Side-chain swaps in a nanobody designed against YaaA

A strand-borne phenylalanine, flanked by acidic residues, marked the site on the target, the S4 domain-containing protein YaaA from Lactobacillales. All structures and binding changes described here were predicted by computation, and none was observed experimentally.

Target sequence: MEEPVIVYNDQPFITVGQLLKEEGIIPTGGAAKWFLSENEVFVNGEQDQRRGRKLYTDDFVEVPGFGSYVIKDK

Starting nanobody sequence: QVQLVEYGGGSVQAGGYLRLSCVASGSISSFVLMGWYRQAPGKERELVASIIFDGSTKYADSVKGRFTISRDNAKNTVYLQMNSLKPEDTAVYYCAAIPYRGYGVQYWGQGTQVTVSS

Modelled complex:
Amino acid sequence: MEEPVIVYNDQPFITVGQLLKEEGIIPTGGAAKWFLSENEVFVNGEQDQRRGRKLYTDDFVEVPGFGSYVIKDK
Amino acid sequence: QVQLVEYGGGSVQAGGYLRLSCVASGSISSFVLMGWYRQAPGKERELVASIIFDGSTKYADSVKGRFTISRDNAKNTVYLQMNSLKPEDTAVYYCAAIPYRGYGVQYWGQGTQVTVSS
């Protein structure tokens, strides 16, 4: 069973860095830069290593080694 | 091993319509994401529309209200209905797929040309 984790968002967007923190992949937002230097992230199937990348409803994010995530409205 | 084949591209006048289809064949029968990307000359490839495992869809802002993605899981086929076409929609359109446990698009079609003349 390999279904993506649903990440609920009640703001206009969340960033990749915020997703990483909210999902417990990194302990603080300050770790996002280091994490992204060492780990690939894919947004809607294309690699995007920007911690400030904005994620909106129905964006699909993959973090190899940790999981996959879909953004939904709260 | 998966092969994606696009159908339905061509030339049309502005305001017209086209329907693209993409048939997936091979050893994988389900995908967490299927979608359409496009690339115009001199531009970066961009997401046009995607449909994910739960049926949710995503569209580029430039095509919302004009394009519709849909999927027929029994045929392993994804469709793009393109209405109210504009010259700015001219591009090569690529079918794309992400299998479960894939990272990033793992399968791309060869692309189909869509040309919209004014």
């Amino acid at each position: 069973m390999e279904e993506p984790v649903i990440v609920y968002n009640d703001q206009p967007f969340i960033t990749v860095g915020q997703l990483l923190k909210e999902e417990g992949i990194i302990p603080t937002g300050g770790a996002a830069k280091w994490f992204l230097s060492e780990n690939e992230v894919f947004v809607n199937g294309e690699q995007d290593q920007r911690r400030g990348r904005k994620l909106y409803t129905d964006d699909f994010v993959e973090v190899p080694g940790f999981g996959s995530y879909v953004i939904k409205d709260k | 091993q998966v092969q994606l084949v696009e159908y339905g591209g061509g030339s049309v006048q502005a305001g017209g319509y086209l329907r693209l289809s993409c048939v997936a064949s091979g050893s994988i029968s389900s995908f967490v994401l299927m979608g359409w990307y496009r690339q115009a000359p001199g531009k970066e490839r961009e997401l046009v529309a995607s449909i994910i495992f739960d049926g949710s869809t995503k569209y580029a802002d430039s095509v919302k209200g004009r394009f519709t993605i849909s999927r027929d899981n029994a045929k392993n086929t994804v469709y793009l209905q393109m209405n109210s076409l504009k010259p700015e929609d001219t591009a090569v359109y690529y079918c794309a797929a992400i299998p479960y446990r894939g990272y990033g698009v793992q399968y791309w079609g060869q692309g189909t040309q869509v040309t919209v003349s004014s």

Residues were numbered sequentially along each chain, not by an antibody scheme. That phenylalanine, target Phe60, initially lay against binder Val32 and Leu33 in CDR1 and Ile98 in CDR3. Each mutant was made from, and compared with, the best design so far.

Swapping binder threonine 57 to tyrosine and valine 105 to histidine was predicted to put the mutant behind the starting design. Thr57 in CDR2 had only grazed target Asp58, whereas Val105 in CDR3 had rested on target Gly45, their backbones hydrogen-bonded. The mutant could not be placed reliably, leaving the responsible swap unknown.

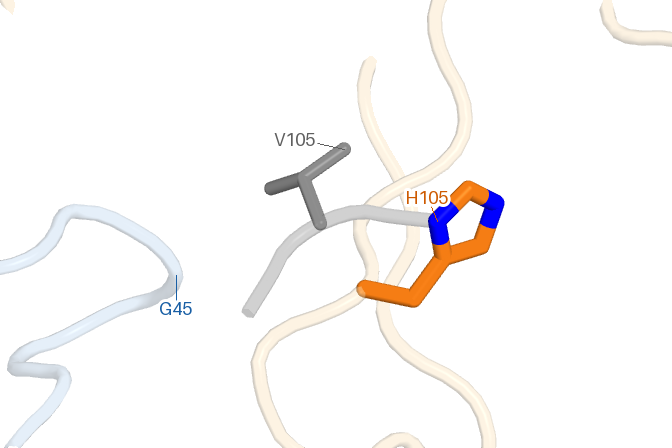
Valine 105 to histidine near target Gly45, with the old side chain gray, the new one orange and target residues blue. Only one of the repeated predictions is pictured each time, with dashes for its possible hydrogen bonds; the text goes by what most predictions agree on, which may be fewer bonds.

For tyrosine 103 to histidine with glycine 104 to valine, the computed outcome was a large loss. In CDR3, Tyr103 had lain against target Phe42 and Pro64, and the Gly104 backbone had hydrogen-bonded to target Glu62. No dependable pose emerged. A branched residue may not fit where glycine approached so closely.

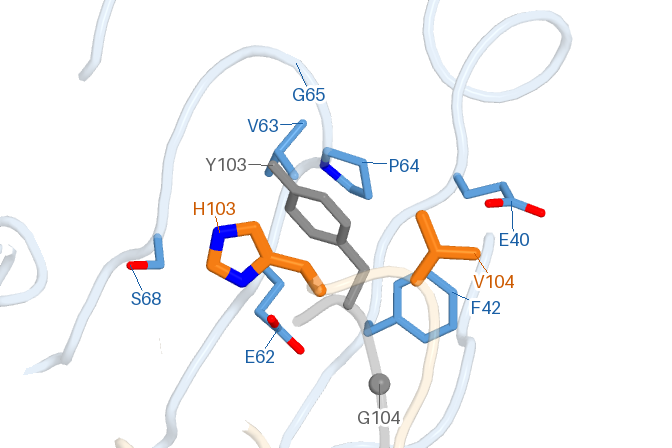
Tyrosine 103 to histidine and glycine 104 to valine, near target Phe42, Glu62 and Pro64.

Introducing glycine 104 to alanine and valine 105 to glutamine gave much looser predicted binding. Both positions had made backbone hydrogen bonds, to target Glu62 and Gly45 respectively. Such bonds depend on loop shape, which even an added methyl might disturb, but the mutant's placement was too uncertain to tell.

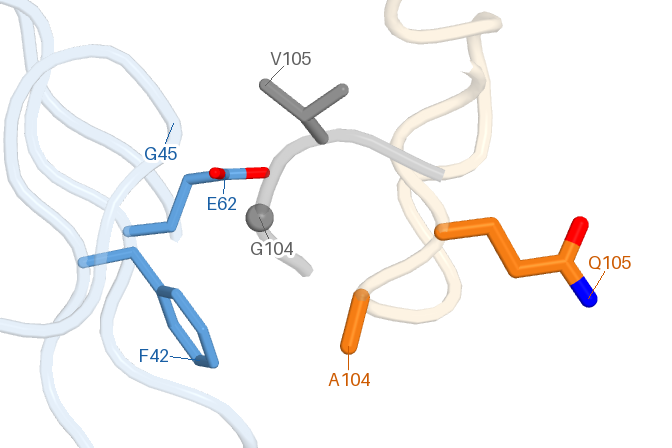
Glycine 104 to alanine and valine 105 to glutamine, laid onto the earlier pose near target Phe42, Gly45 and Glu62.

The mutant pairing tyrosine 103 to methionine with glycine 104 to asparagine came out far behind in the model, again without a trustworthy pose. It removed both the ring beside target Pro64 and the glycine at target Glu62. Asparagine can adopt some backbone angles typical of glycine, but needs more room.

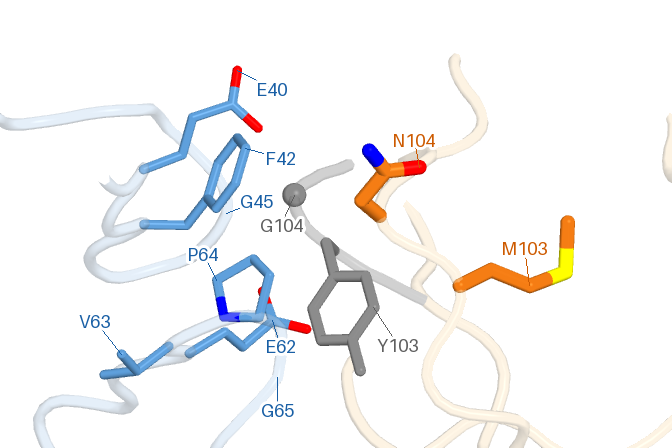
Tyrosine 103 to methionine and glycine 104 to asparagine, laid onto the earlier pose near target Phe42, Glu62 and Pro64.

The predicted result of arginine 101 to aspartate with glycine 102 to aspartate was a heavy loss. Binder Arg101 had formed a salt bridge with target Glu2, and Gly102 had brushed target Glu62. Repulsion between the new carboxylates and these glutamates was plausible, though no reliable structure supported it.

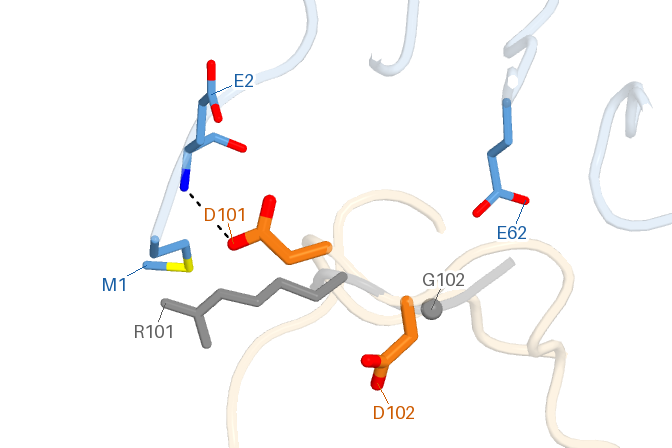
Arginine 101 and glycine 102, each to aspartate, near target Glu2 and Glu62.

With glycine 102 to asparagine and glycine 104 to valine, modelled binding loosened greatly. Both glycines had faced target Glu62, and no convincing pose remained. Every mutant replacing Gly104 had now fared badly, implicating that position, although it was never changed alone.

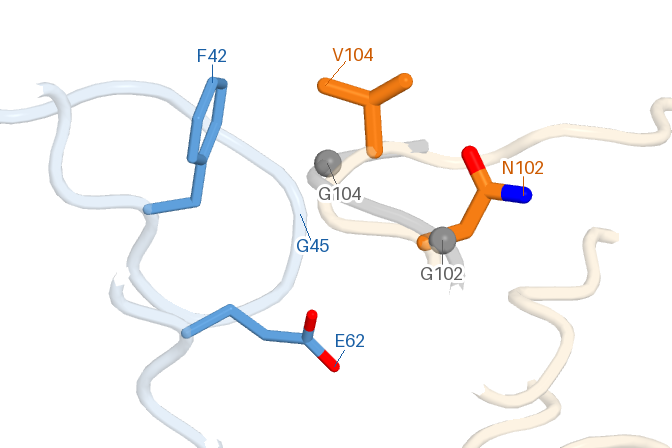
Glycine 102 to asparagine and glycine 104 to valine, near target Phe42, Gly45 and Glu62.

Aspartate 54 to threonine with tyrosine 103 to histidine was predicted to run about level with the starting design, and was not kept. CDR2 lost its salt bridge from Asp54 to target Lys72, while histidine preserved the ring contacts with target Phe42 and Pro64. This tolerance suggested that Val104 had been the greater problem when paired with His103.

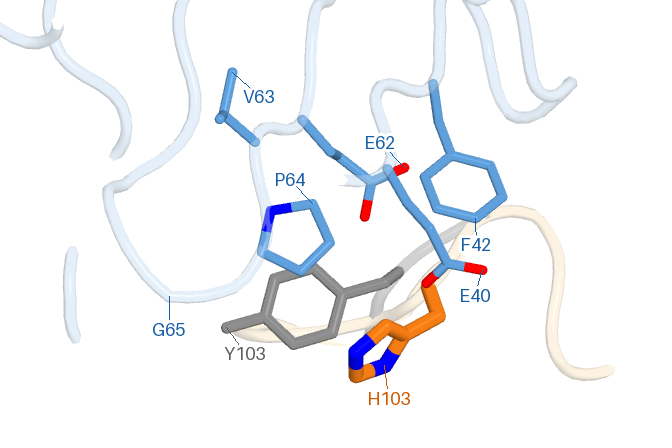
Tyrosine 103 to histidine near target Phe42, Glu62 and Pro64.

For aspartate 54 to tryptophan with isoleucine 98 to tyrosine, the calculation returned a large loss. Asp54 had paired with target Lys72, and Ile98 had sat against target Phe60 and Glu62. Since the salt bridge had seemed dispensable, crowding by either ring was a likelier cause, but the pose was unresolved.

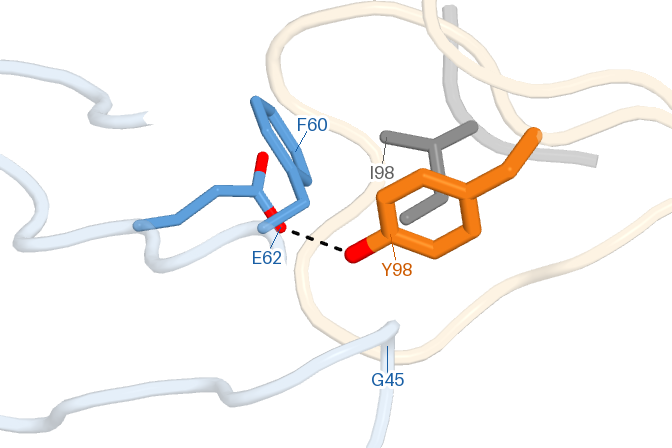
Isoleucine 98 to tyrosine near target Gly45, Phe60 and Glu62.

Introducing glycine 102 to arginine left predicted binding about steady, and the starting design stood. Despite its opposite charge, arginine only skimmed target Glu62, as glycine had. Binder Tyr100 and Arg101 lost their contacts with target Glu2, apparently at little net cost.

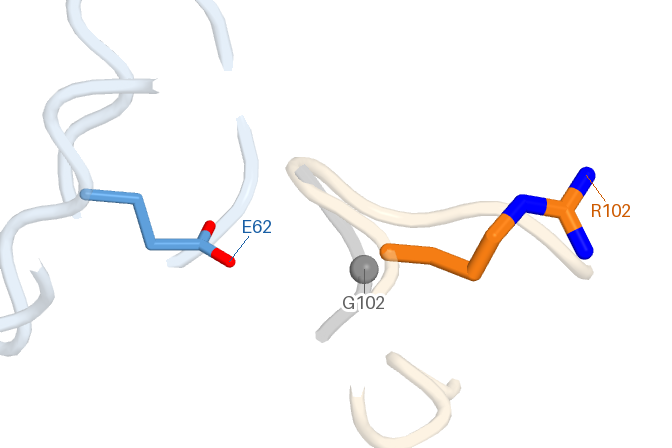
Glycine 102 to arginine near target Glu62.

Arginine 101 to serine came out ahead in the prediction and became the best design so far. The salt bridge to target Glu2 disappeared, serine found no stable partner, and binder Ile98 shifted its contact from target Glu62 to Gly45. An exposed salt bridge can be worth little, and the shorter side chain perhaps let CDR3 settle differently.

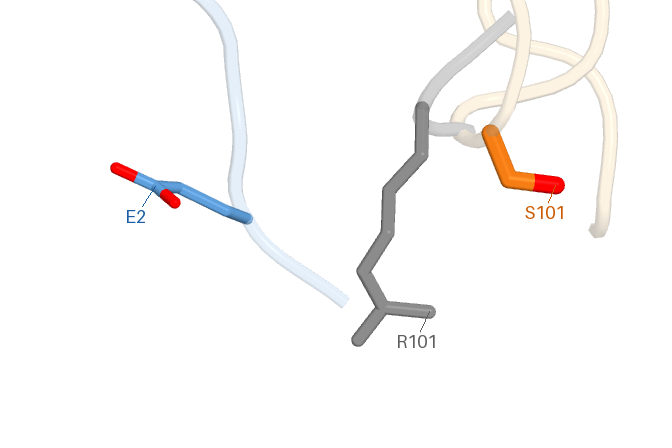
Arginine 101 to serine near target Glu2.

Against this Ser101 design, the computed outcome for tyrosine 100 to phenylalanine with tyrosine 103 to phenylalanine was a loss. Phe100 retained target Met1 but released Glu2, while Phe103 kept the tyrosine's contacts with target Phe42, Glu62 and Pro64. Either hydroxyl might have mattered in these acidic surroundings.

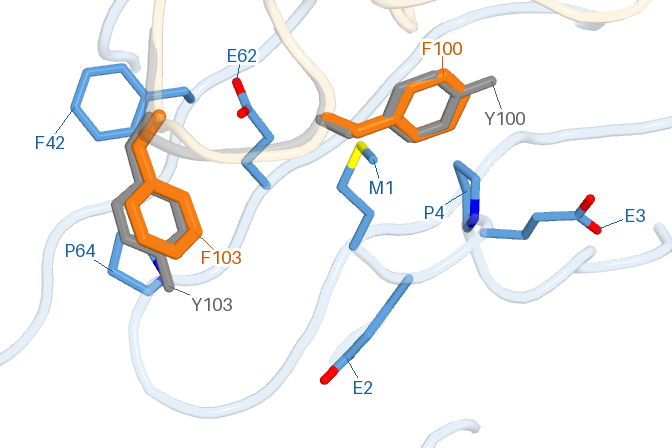
Tyrosines 100 and 103 to phenylalanine, near target Met1, Glu2, Phe42, Glu62 and Pro64.

Introducing tyrosine 103 to glutamate and valine 105 to tyrosine sharply weakened predicted binding and left no credible pose. An acid replaced the ring that had touched target Glu62, and a bulky ring replaced the valine against target Gly45. Repulsion and crowding were both possible explanations.

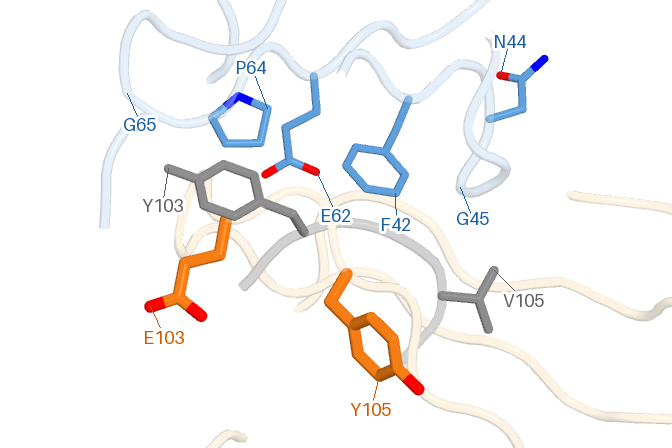
Tyrosine 103 to glutamate and valine 105 to tyrosine, near target Phe42, Gly45, Glu62 and Pro64.

Valine 32 to leucine with glycine 102 to serine was predicted to trail the best design so far. Leu32 met target Pro4 and Phe60 just as valine had, and Ser102 remained at the fringe of target Glu62. These unchanged contacts did not explain the decline.

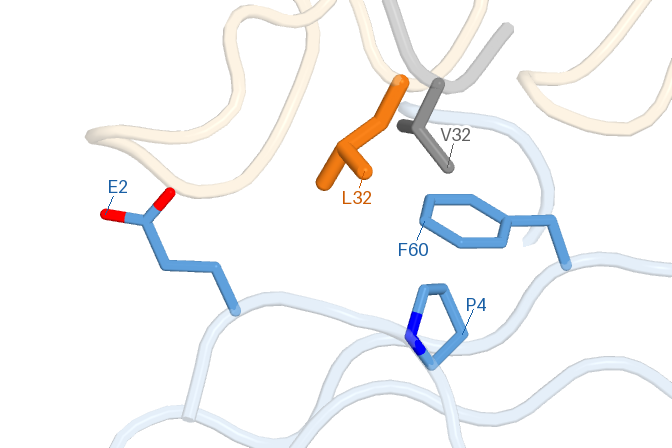
Valine 32 to leucine near target Glu2, Pro4 and Phe60.

The modelled outcome for isoleucine 52 to leucine with glycine 102 to leucine was a large gain, and both were carried forward. In the Ser101 design, Ile52 of CDR2 had touched target Asp58; leucine also reached Val70, a suitably nonpolar partner. Leu102 still only brushed target Glu62. Binder Leu33 gained target Asn44 and Tyr103 gained Gly67, while framework Tyr37 and Leu47 lost their hold around target Asn44 and Glu46. The binder had apparently shifted, and neither swap could be credited alone.

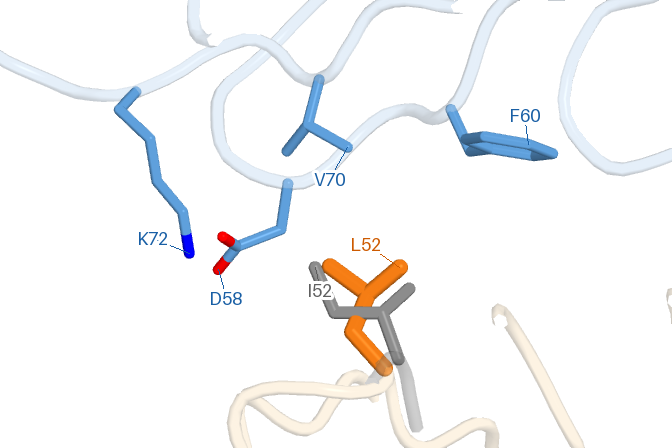
Isoleucine 52 to leucine near target Asp58, Phe60, Val70 and Lys72.

With phenylalanine 53 to tryptophan and tyrosine 100 to phenylalanine, predicted binding tightened, and this mutant became the best design so far. The larger CDR2 ring kept target Glu3 and Pro4 and extended to Val70. Phe100 kept target Glu3 and exchanged Glu2 for Met1. Phe100 had also appeared in a losing mutant, so tryptophan's added packing was a plausible but unproven cause.

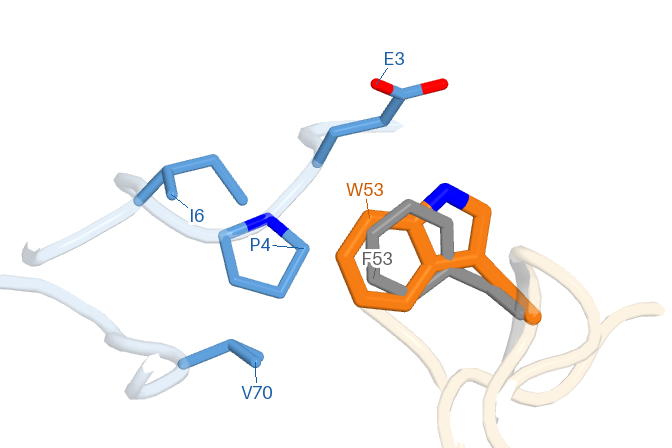
Phenylalanine 53 to tryptophan near target Glu3, Pro4, Ile6 and Val70.

Tyrosine 103 to glutamine fell behind in the prediction and was discarded. Tyrosine had lain across target Glu62, Pro64 and Gly67. Glutamine kept Pro64 and hydrogen-bonded to target Ser68 and the backbones of Gly65 and Gly67, while binder Ser56 gained target Asp58. The new bonds, competing with water, probably did not repay the lost ring packing.

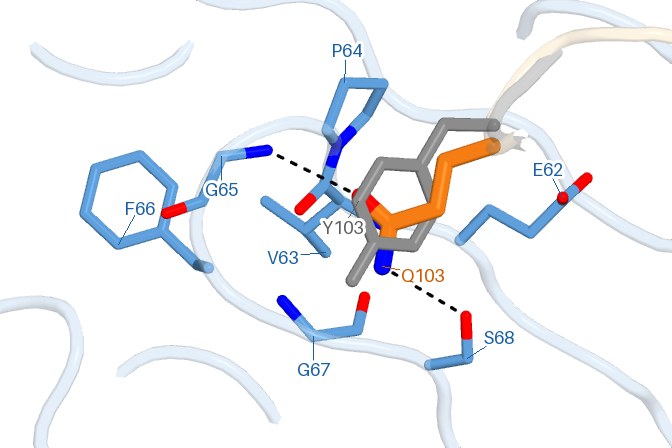
Tyrosine 103 to glutamine near target Glu62, Pro64, Gly65, Gly67 and Ser68.

The best design overall carried Leu52, Trp53, Phe100, Ser101 and Leu102, and was predicted to bind far better than the starting nanobody. In its confidently modelled interface, Ser101 hydrogen-bonded to the backbone of target Glu2.

Final nanobody sequence: QVQLVEYGGGSVQAGGYLRLSCVASGSISSFVLMGWYRQAPGKERELVASILWDGSTKYADSVKGRFTISRDNAKNTVYLQMNSLKPEDTAVYYCAAIPFSLYGVQYWGQGTQVTVSS

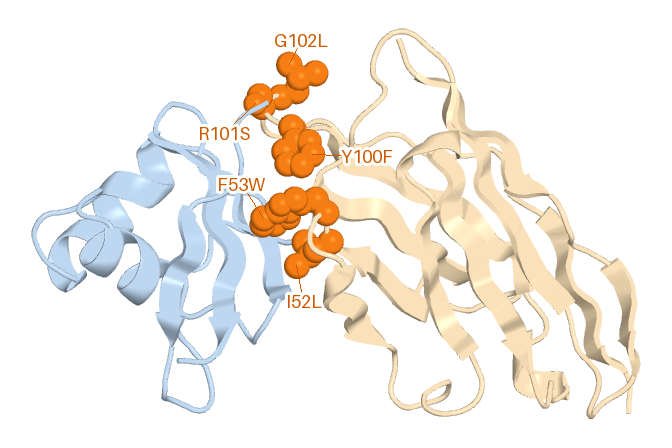
The final complex, with the target pale blue, the binder pale orange and side chains differing from the start as orange spheres.

Overall, the predictions favored nonpolar cover for target Pro4, Phe60 and Val70, supplied by binder Val32, Trp53 and Ile98, with Leu52 alongside. In CDR3 they favored serine over arginine at 101, tyrosine at 103 against target Pro64, and glycine at 104 with its backbone bonded to target Glu62. Polar contacts persisted from binder Asp54 and Ser56 to target Lys72, and from binder Lys58 to target Asp59, although the Asp54 bridge seemed expendable. Glutamine at 103 was disfavored. On the weaker evidence of paired swaps, so were acids in CDR3, any side chain at 104, and larger residues at 98 or 105.